# Nanobody design against Francisella tularensis shikimate kinase

The target is shikimate kinase from Francisella tularensis subsp. tularensis, an enzyme that phosphorylates shikimate on the route to aromatic amino acids. The binder is a 112-residue nanobody (VHH).

Target sequence: MIRTKNIFLIGPVGAGKSTIGKQLAKQLKLEFIDSDDVIEKKCGVDINWIFDLEGEEGFRKREREVIAEILAEKQNIVLATGGGAILDPETRSLLSSRGKVVYLEATIEQQLERTSKDTKRPLLRVDDKRPVLEQLMAEREPLYRSIADVVVETNGATVKNIVNKISTFLVEETIL

Starting nanobody: EVQLVESGGGLVQAGGSLRLSCVASGITISNDVLAWYRQPPGNERDWVATIGPRRIEYADSVKGRFTVSRDNAKNTLYLQMNSLEPEDTATYYCWDADKRIWGQGTLVTVSS

Co-folded model of the target and the binder:
């Protein structure tokens, strides 16, 4: 049994990281944290404003700093990360060394369906989201795979089913 | 001049083997997350394999048949493809996920 029970959720937009993370944290009696929420709270503005004022580079710097702070100050958490958090190699190193990484897989169709009315994600503020989602997945898939301890498909599965699959994996790896 | 150049593609019979190379110039790839992708004719680009600092991962369709490796001295990524099947026919691309650079691709054709 590991002394520290940190579970990190990575994956594309529309994979259900926050929804699944909240239920997982409730089931495991861990604190749930969403790094995007922490970034917005610390900055006092939403992520779109940060992108508009500072660009992607500025947002990634804040994202890196916030995740590092969370992991320095908190233990026994379920952390949902933004889809691009894994772009930073230091963040990948921290997530992989400080806990177990769960890659929540979502098809392009799931991503499209779950983002069709969402205007809060700066890279998806376009008329046709499919080419953007396809490009992001092609670029990021290797990064997700490079640190994932388990990959869980979310297509056709309920939140409860996904949470149970994650919990079963964690028991089998003697984490819980 | 930063680029990734694939080579080693060609025509091979089913059951055969090929070794693809991806040579990097203008950058060092030794600690990067690198990947192989393939695009079958008329289809979308599919992930094949990833090699990172800590782990190597394969798509289920190639696991046990393909091996990815890196030679830091030659600044080169390799894909050894064994037991090739007609379904492996595709243009193969290397990708440096840290530096966000695609190669131009090398065509692999597997005939019956």

The site is mostly helical. One part comprises target residues L87, P89, R92 and S96. The other runs from M137 through E139, P142, L143, R145 and S146 to I147, then into a loop at A148 and D149. Numbering is sequential along each chain and follows no antibody scheme.

All structures and binding effects here come from computer predictions of the complex, not from measurements. Each trial modifies the current lead, initially the starting nanobody, and is compared with it.

## Trial 1: E57W

Binder residue E57, in CDR2, rests against target R145. With tryptophan here, predicted affinity falls sharply, and the substitution is dropped. The variant has no reliable modelled pose. The large indole ring may not fit beside R145.

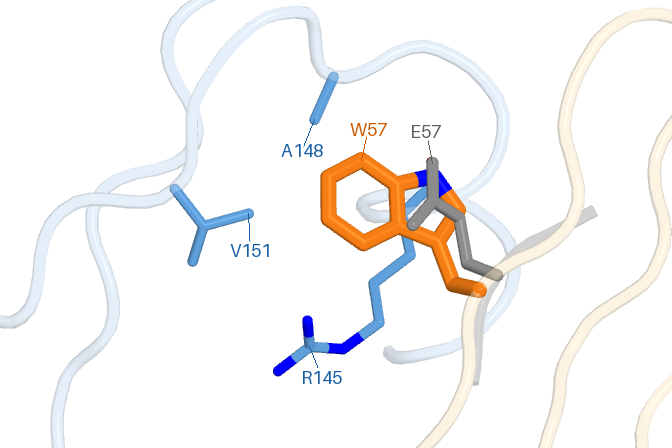
E57W near target R145, A148 and V151, with the old side chain gray, the new one orange and target residues blue. Each close-up shows one of several predicted models, with close polar atoms joined by dashes; some don't hold up in repeat predictions, and the text doesn't count them.

## Trial 2: R100K

In the binder's CDR3, R100 forms a salt bridge with target E139. The lysine variant is predicted to bind more tightly and becomes the current lead. K100 only grazes target L87 and E139, while binder R55 gains contact with target I147. The contacts do not clearly explain the gain, but the salt bridge appears dispensable.

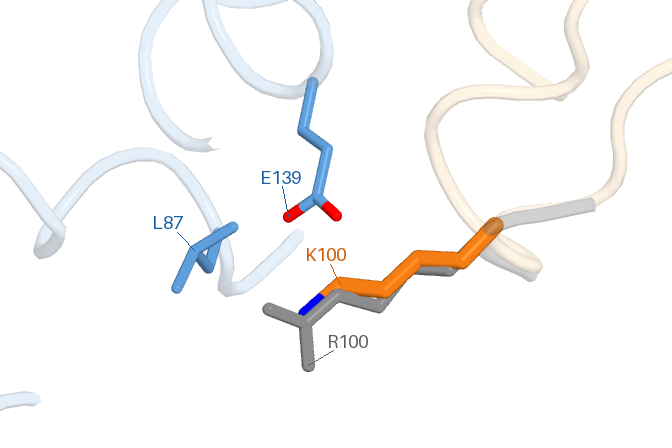
R100K with target L87 and E139.

## Trial 3: E57Y

Tyrosine replaces binder E57, the CDR2 residue lying against target R145. The variant is predicted to bind much more weakly and is set aside. As with tryptophan, the complex cannot be modelled with confidence. An aromatic ring can stack on an arginine, but there seems to be too little room here.

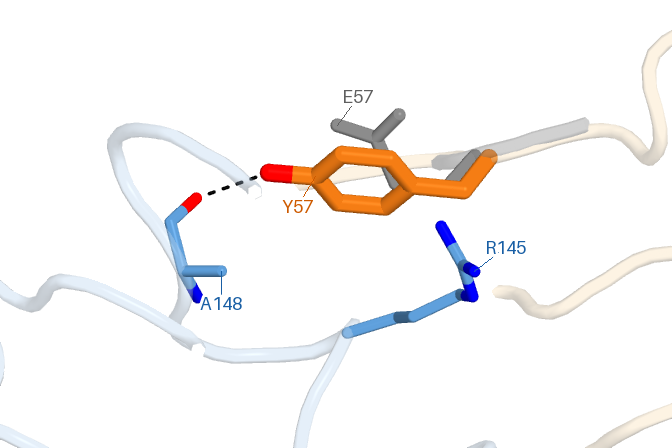
E57Y beside target R145 and A148.

## Trial 4: E57S

The same binder glutamate, in contact with target R145, is shortened to serine. Predicted affinity rises, and the current lead now carries E57S and R100K. S57 makes only slight contact with R145, and binder R55 loses its contact with target I147. Alongside the aromatic variants, this suggests that a small side chain suits position 57 and that a negative charge is unnecessary, even next to an arginine.

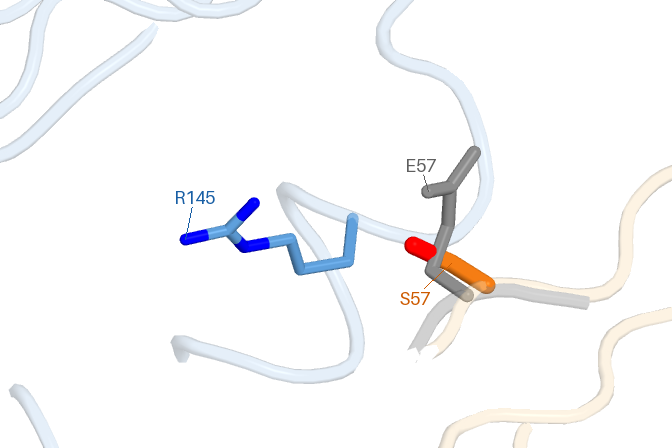
E57S and target R145.

## Trial 5: K99A

Binder K99, in CDR3, has no consistent contact with the target. Changing it to alanine leaves predicted affinity about the same, so the lead keeps lysine. A99 also stays clear of the target, although binder R54 picks up a hydrogen bond to target S93. This side chain probably contributes little to the interface.

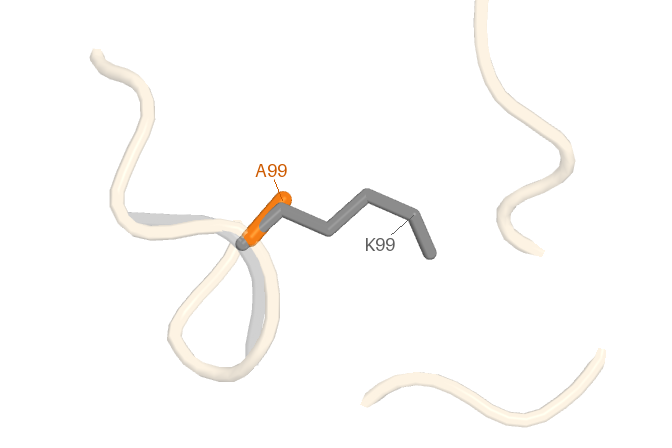
K99A, with no target residue near enough to be drawn.

## Trial 6: R55F

Binder R55, in CDR2, lies against target S146, hydrogen-bonds to the backbone of A148 and forms a salt bridge with D149. Phenylalanine brings a steep fall in predicted affinity and is not kept. No dependable pose emerges. The ring has neither a charge nor a hydrogen-bond donor, so it is probably a poor match for this polar end of the helix.

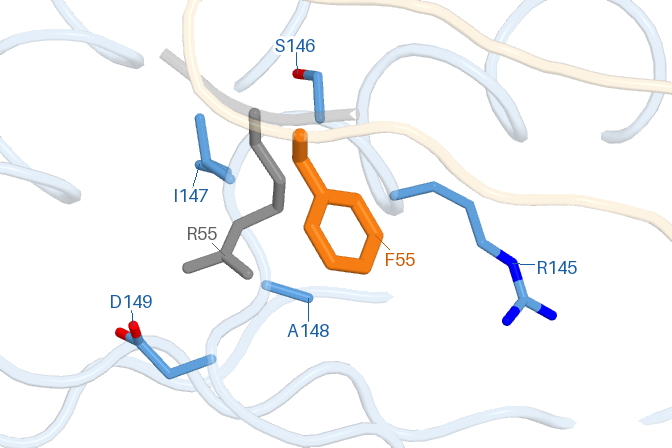
R55F beside the target stretch from R145 to D149.

## Trial 7: R54G/R55E

Both of these binder CDR2 arginines change: R54, which hydrogen-bonds to target S96, and R55, which engages S146, A148 and D149. The pair is predicted to bind far more weakly, leaving the lead unchanged.

G54 has no lasting target contact. E55 still meets S146, but loses the backbone hydrogen bond and puts a negative charge near D149. Binder S57 settles more closely against target R145. Repulsion from D149 is a plausible cause, though the loss of R54 may also contribute.

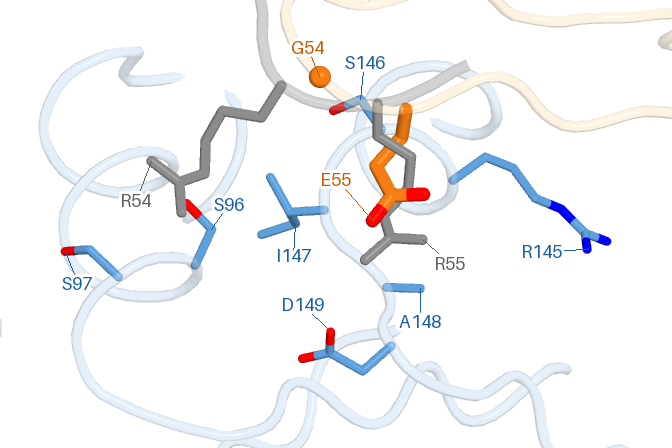
R54G/R55E with target S96, S97 and R145 through D149.

## Trial 8: D98E

Binder D98, in CDR3, makes a salt bridge with target R92. When it is lengthened to glutamate, predicted affinity falls, so aspartate stays. E98 still forms the salt bridge, and the contacts alone do not account for the decline. The extra methylene may make the pairing less well aligned or more costly to hold in place.

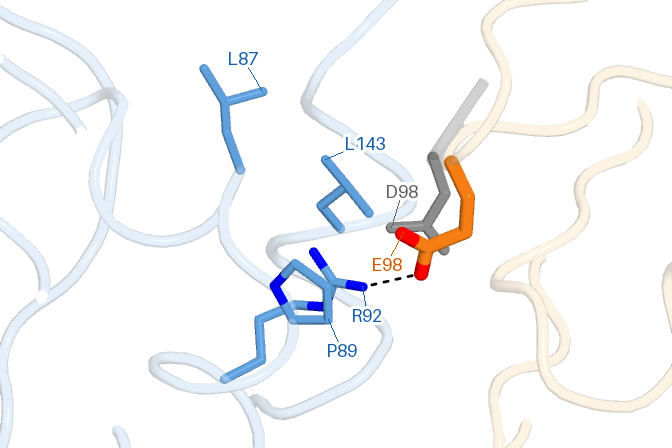
D98E among target L87, P89, R92 and L143.

## Trial 9: T50R

T50, in the binder's CDR2, sits against target P142. An arginine here is predicted to bind much more weakly and is discarded. The modelled placement of the nanobody becomes uncertain. A long, charged side chain is probably hard to accommodate where threonine meets the nonpolar proline ring.

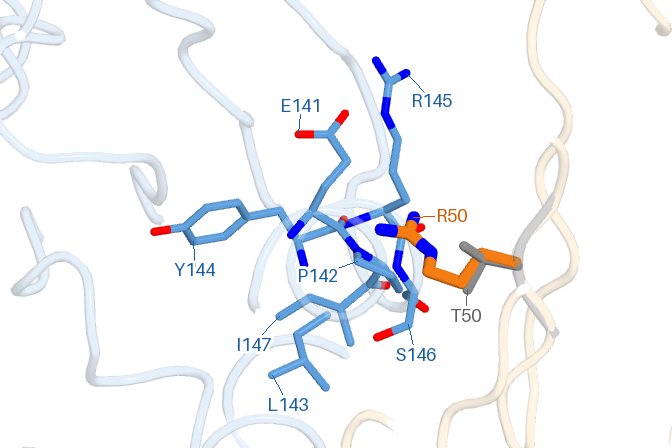
T50R overlaid on the lead's pose, with target E141 through I147.

## Trial 10: A35L

The methyl group of binder A35, in CDR1, also touches target P142. Leucine causes a large drop in predicted affinity, and the lead retains alanine. The prediction yields no trustworthy pose. Leucine is nonpolar like alanine, so its size is the likely problem: it may hold the proline away from the nanobody surface.

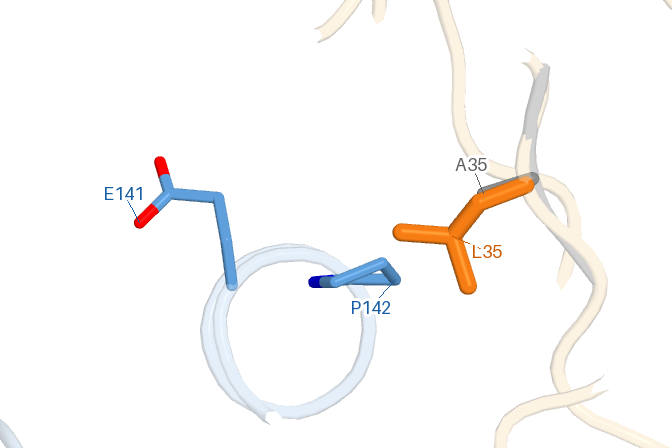
A35L superimposed on the lead's pose, next to target E141 and P142.

## Trial 11: R54Q/R55M

Glutamine replaces binder R54, the hydrogen-bond partner of target S96, and methionine replaces R55, which contacts S146, A148 and D149. Predicted affinity falls heavily, and neither substitution is carried forward. The variant cannot be placed confidently on the target. Methionine keeps much of arginine's length but lacks its charge and donor groups, which may matter at A148 and D149. The effect of R54Q cannot be separated from this.

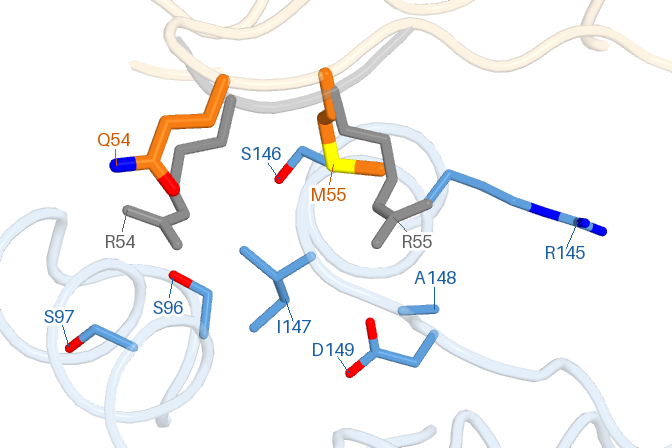
R54Q/R55M laid over the lead's pose, with target S96, S97 and R145 through D149.

## Trial 12: T50Y

Binder T50, in contact with target P142, becomes tyrosine. This variant is predicted to bind far more weakly, so threonine remains. Again the modelled complex is unreliable. Arginine and tyrosine differ in chemistry but are both much larger than threonine, which points to limited space at position 50.

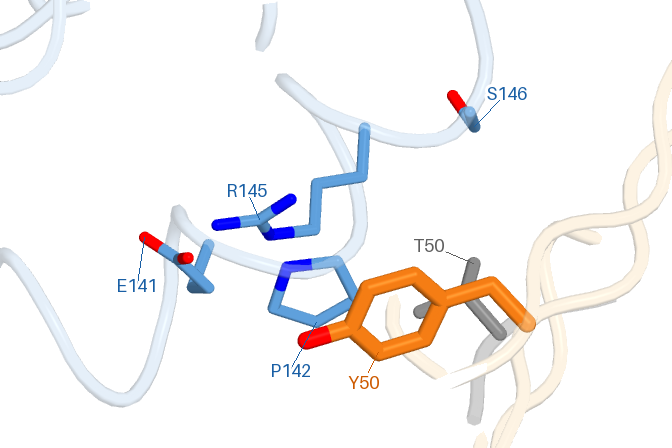
T50Y near target E141, P142, R145 and S146.

## Trial 13: A97G

In CDR3, binder A97 rests on target L143. With glycine in its place, predicted affinity falls, and the substitution is not adopted. G97 hardly reaches L143. The alanine methyl probably supplies a useful hydrophobic contact, and glycine may also loosen the loop.

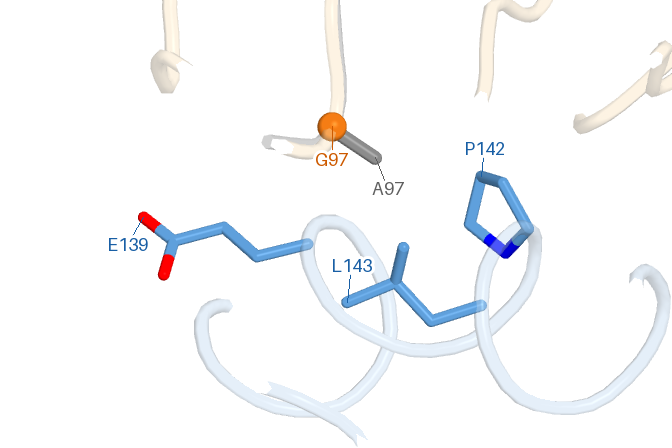
A97G with target E139, P142 and L143.

## Trial 14: A35F

Phenylalanine takes the place of binder A35, which touches target P142. The variant is predicted to bind much more weakly and goes no further. Its pose is too uncertain to interpret. Aromatic rings often sit well against proline, but this result and A35L both suggest a gap too narrow for a large side chain.

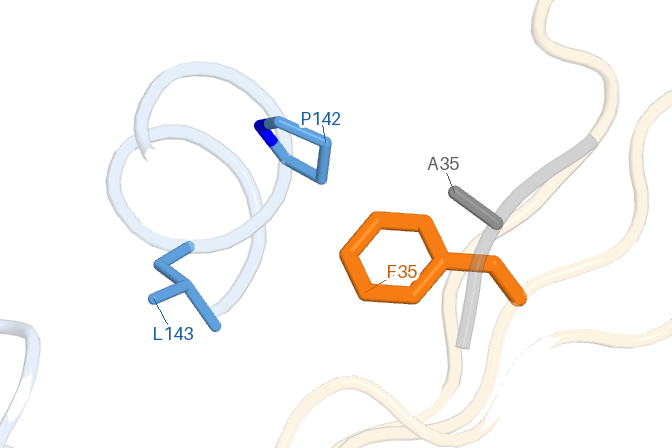
A35F beside target P142 and L143.

## Trial 15: R55K

Lysine replaces binder R55, which contacts target S146, the A148 backbone and D149. Predicted affinity is essentially unchanged, and the lead keeps arginine. K55 preserves the hydrogen bond to A148 without the S146 contact or the D149 salt bridge. That salt bridge therefore seems optional. What arginine and lysine share, and phenylalanine, glutamate and methionine lack, is a positively charged donor able to reach the backbone.

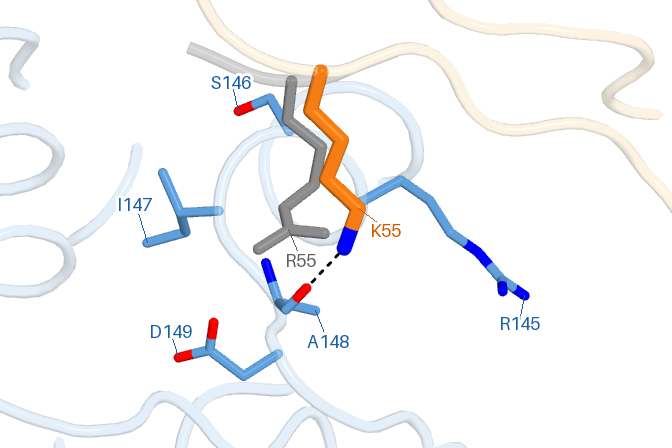
R55K alongside target R145 through D149.

## Trial 16: V33I

Binder V33, in CDR1, nestles against target P142, L143 and S146. Isoleucine adds just one carbon. Predicted affinity falls sharply, so valine is retained. No credible pose is obtained to show the cause, but valine may already fill the available space against the helix.

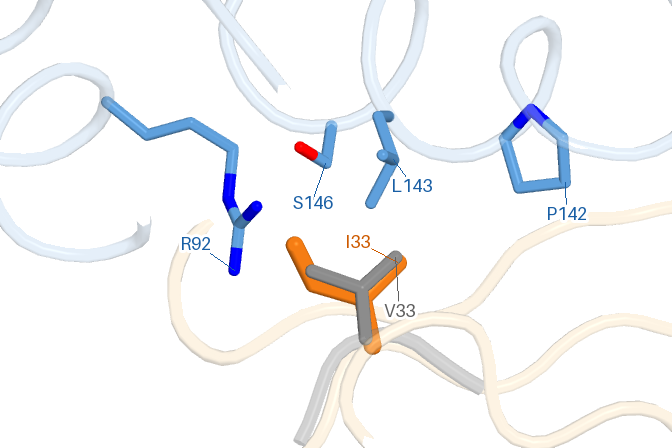
V33I with target R92, P142, L143 and S146.

## Trial 17: W95Y/K100R

Two binder CDR3 residues change. W95 lies against target E139 and hydrogen-bonds to its backbone, while K100, which by now only brushes E139, reverts to arginine. The combination is predicted to bind more tightly and becomes the current lead, with E57S retained.

Y95 lacks the backbone hydrogen bond but contacts both E139 and P142. R100 lightly touches target L87 and does not recover its original salt bridge. The smaller ring may fit better around P142, but neither substitution is tested alone in this lead, so the gain belongs to the pair.

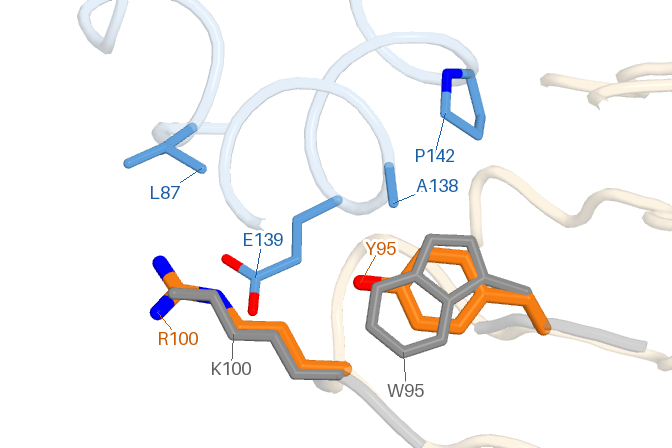
W95Y/K100R with target L87, A138, E139 and P142.

## Trial 18: D98Q

Binder D98, the salt-bridge partner of target R92, is changed to neutral glutamine. The variant is predicted to bind far more weakly and is not taken up. Q98 forms a hydrogen bond to R92 in place of the salt bridge. Glutamine is about as long as glutamate, whose predicted penalty in an earlier lead is smaller, so both the negative charge and the short reach of aspartate appear to matter.

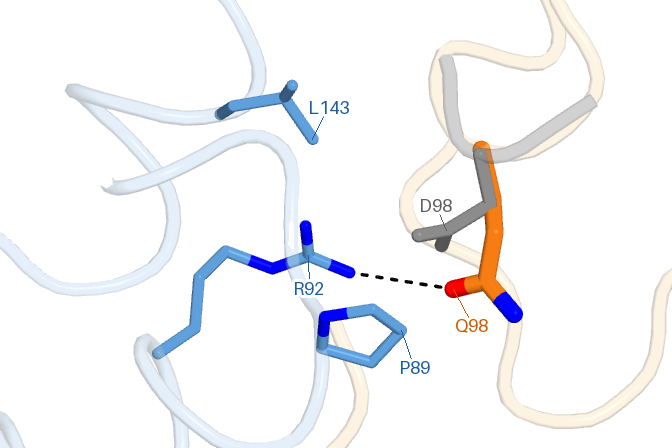
D98Q near target P89, R92 and L143.

## Final design

The best design is the lead from trial 17. It differs from the start by E57S/W95Y, since position 100 has returned to arginine. It is predicted to bind much more tightly than the starting nanobody, and its interface is modelled with confidence.

Final sequence: EVQLVESGGGLVQAGGSLRLSCVASGITISNDVLAWYRQPPGNERDWVATIGPRRISYADSVKGRFTVSRDNAKNTLYLQMNSLEPEDTATYYCYDADKRIWGQGTLVTVSS

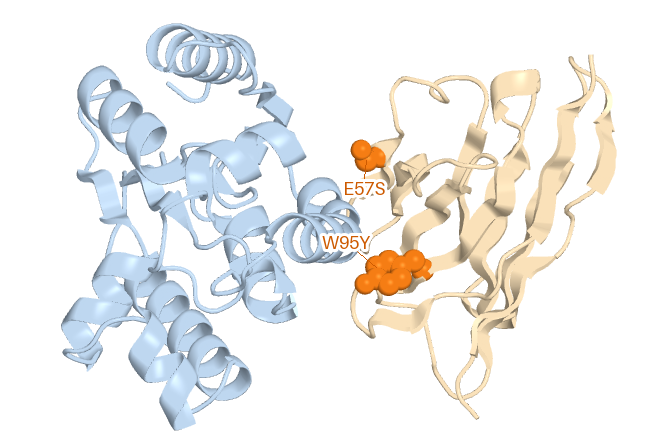
The final complex, with the target pale blue, the binder pale orange and the side chains that differ from the start as orange spheres.

## What this target wants from a binder

The predictions favor a close fit around target P142 and L143, built from compact binder residues: V33, A35, T50 and A97. Every enlargement tried at 33, 35 or 50 greatly lowers predicted affinity, and removing the methyl at 97 lowers it too. Binder Y95 also contacts P142, though it is favored only as tested together with R100. Framework residue Y37 meets target A138 and P142, and W47 meets E141 and R145; neither is varied here.

Around this patch, the predictions favor aspartate at binder position 98 facing target R92, and arginine or lysine at 55 donating a hydrogen bond to the A148 backbone. Binder R54 lies against target S96, but its own contribution is not isolated. Small serine is preferred at 57, beside target R145. Position 99 tolerates alanine, and position 100 does not need a salt bridge to target E139.

On these predictions, the things to avoid are added bulk against P142, aromatic rings at 57, an uncharged or acidic residue at 55, and a longer or neutral side chain at 98.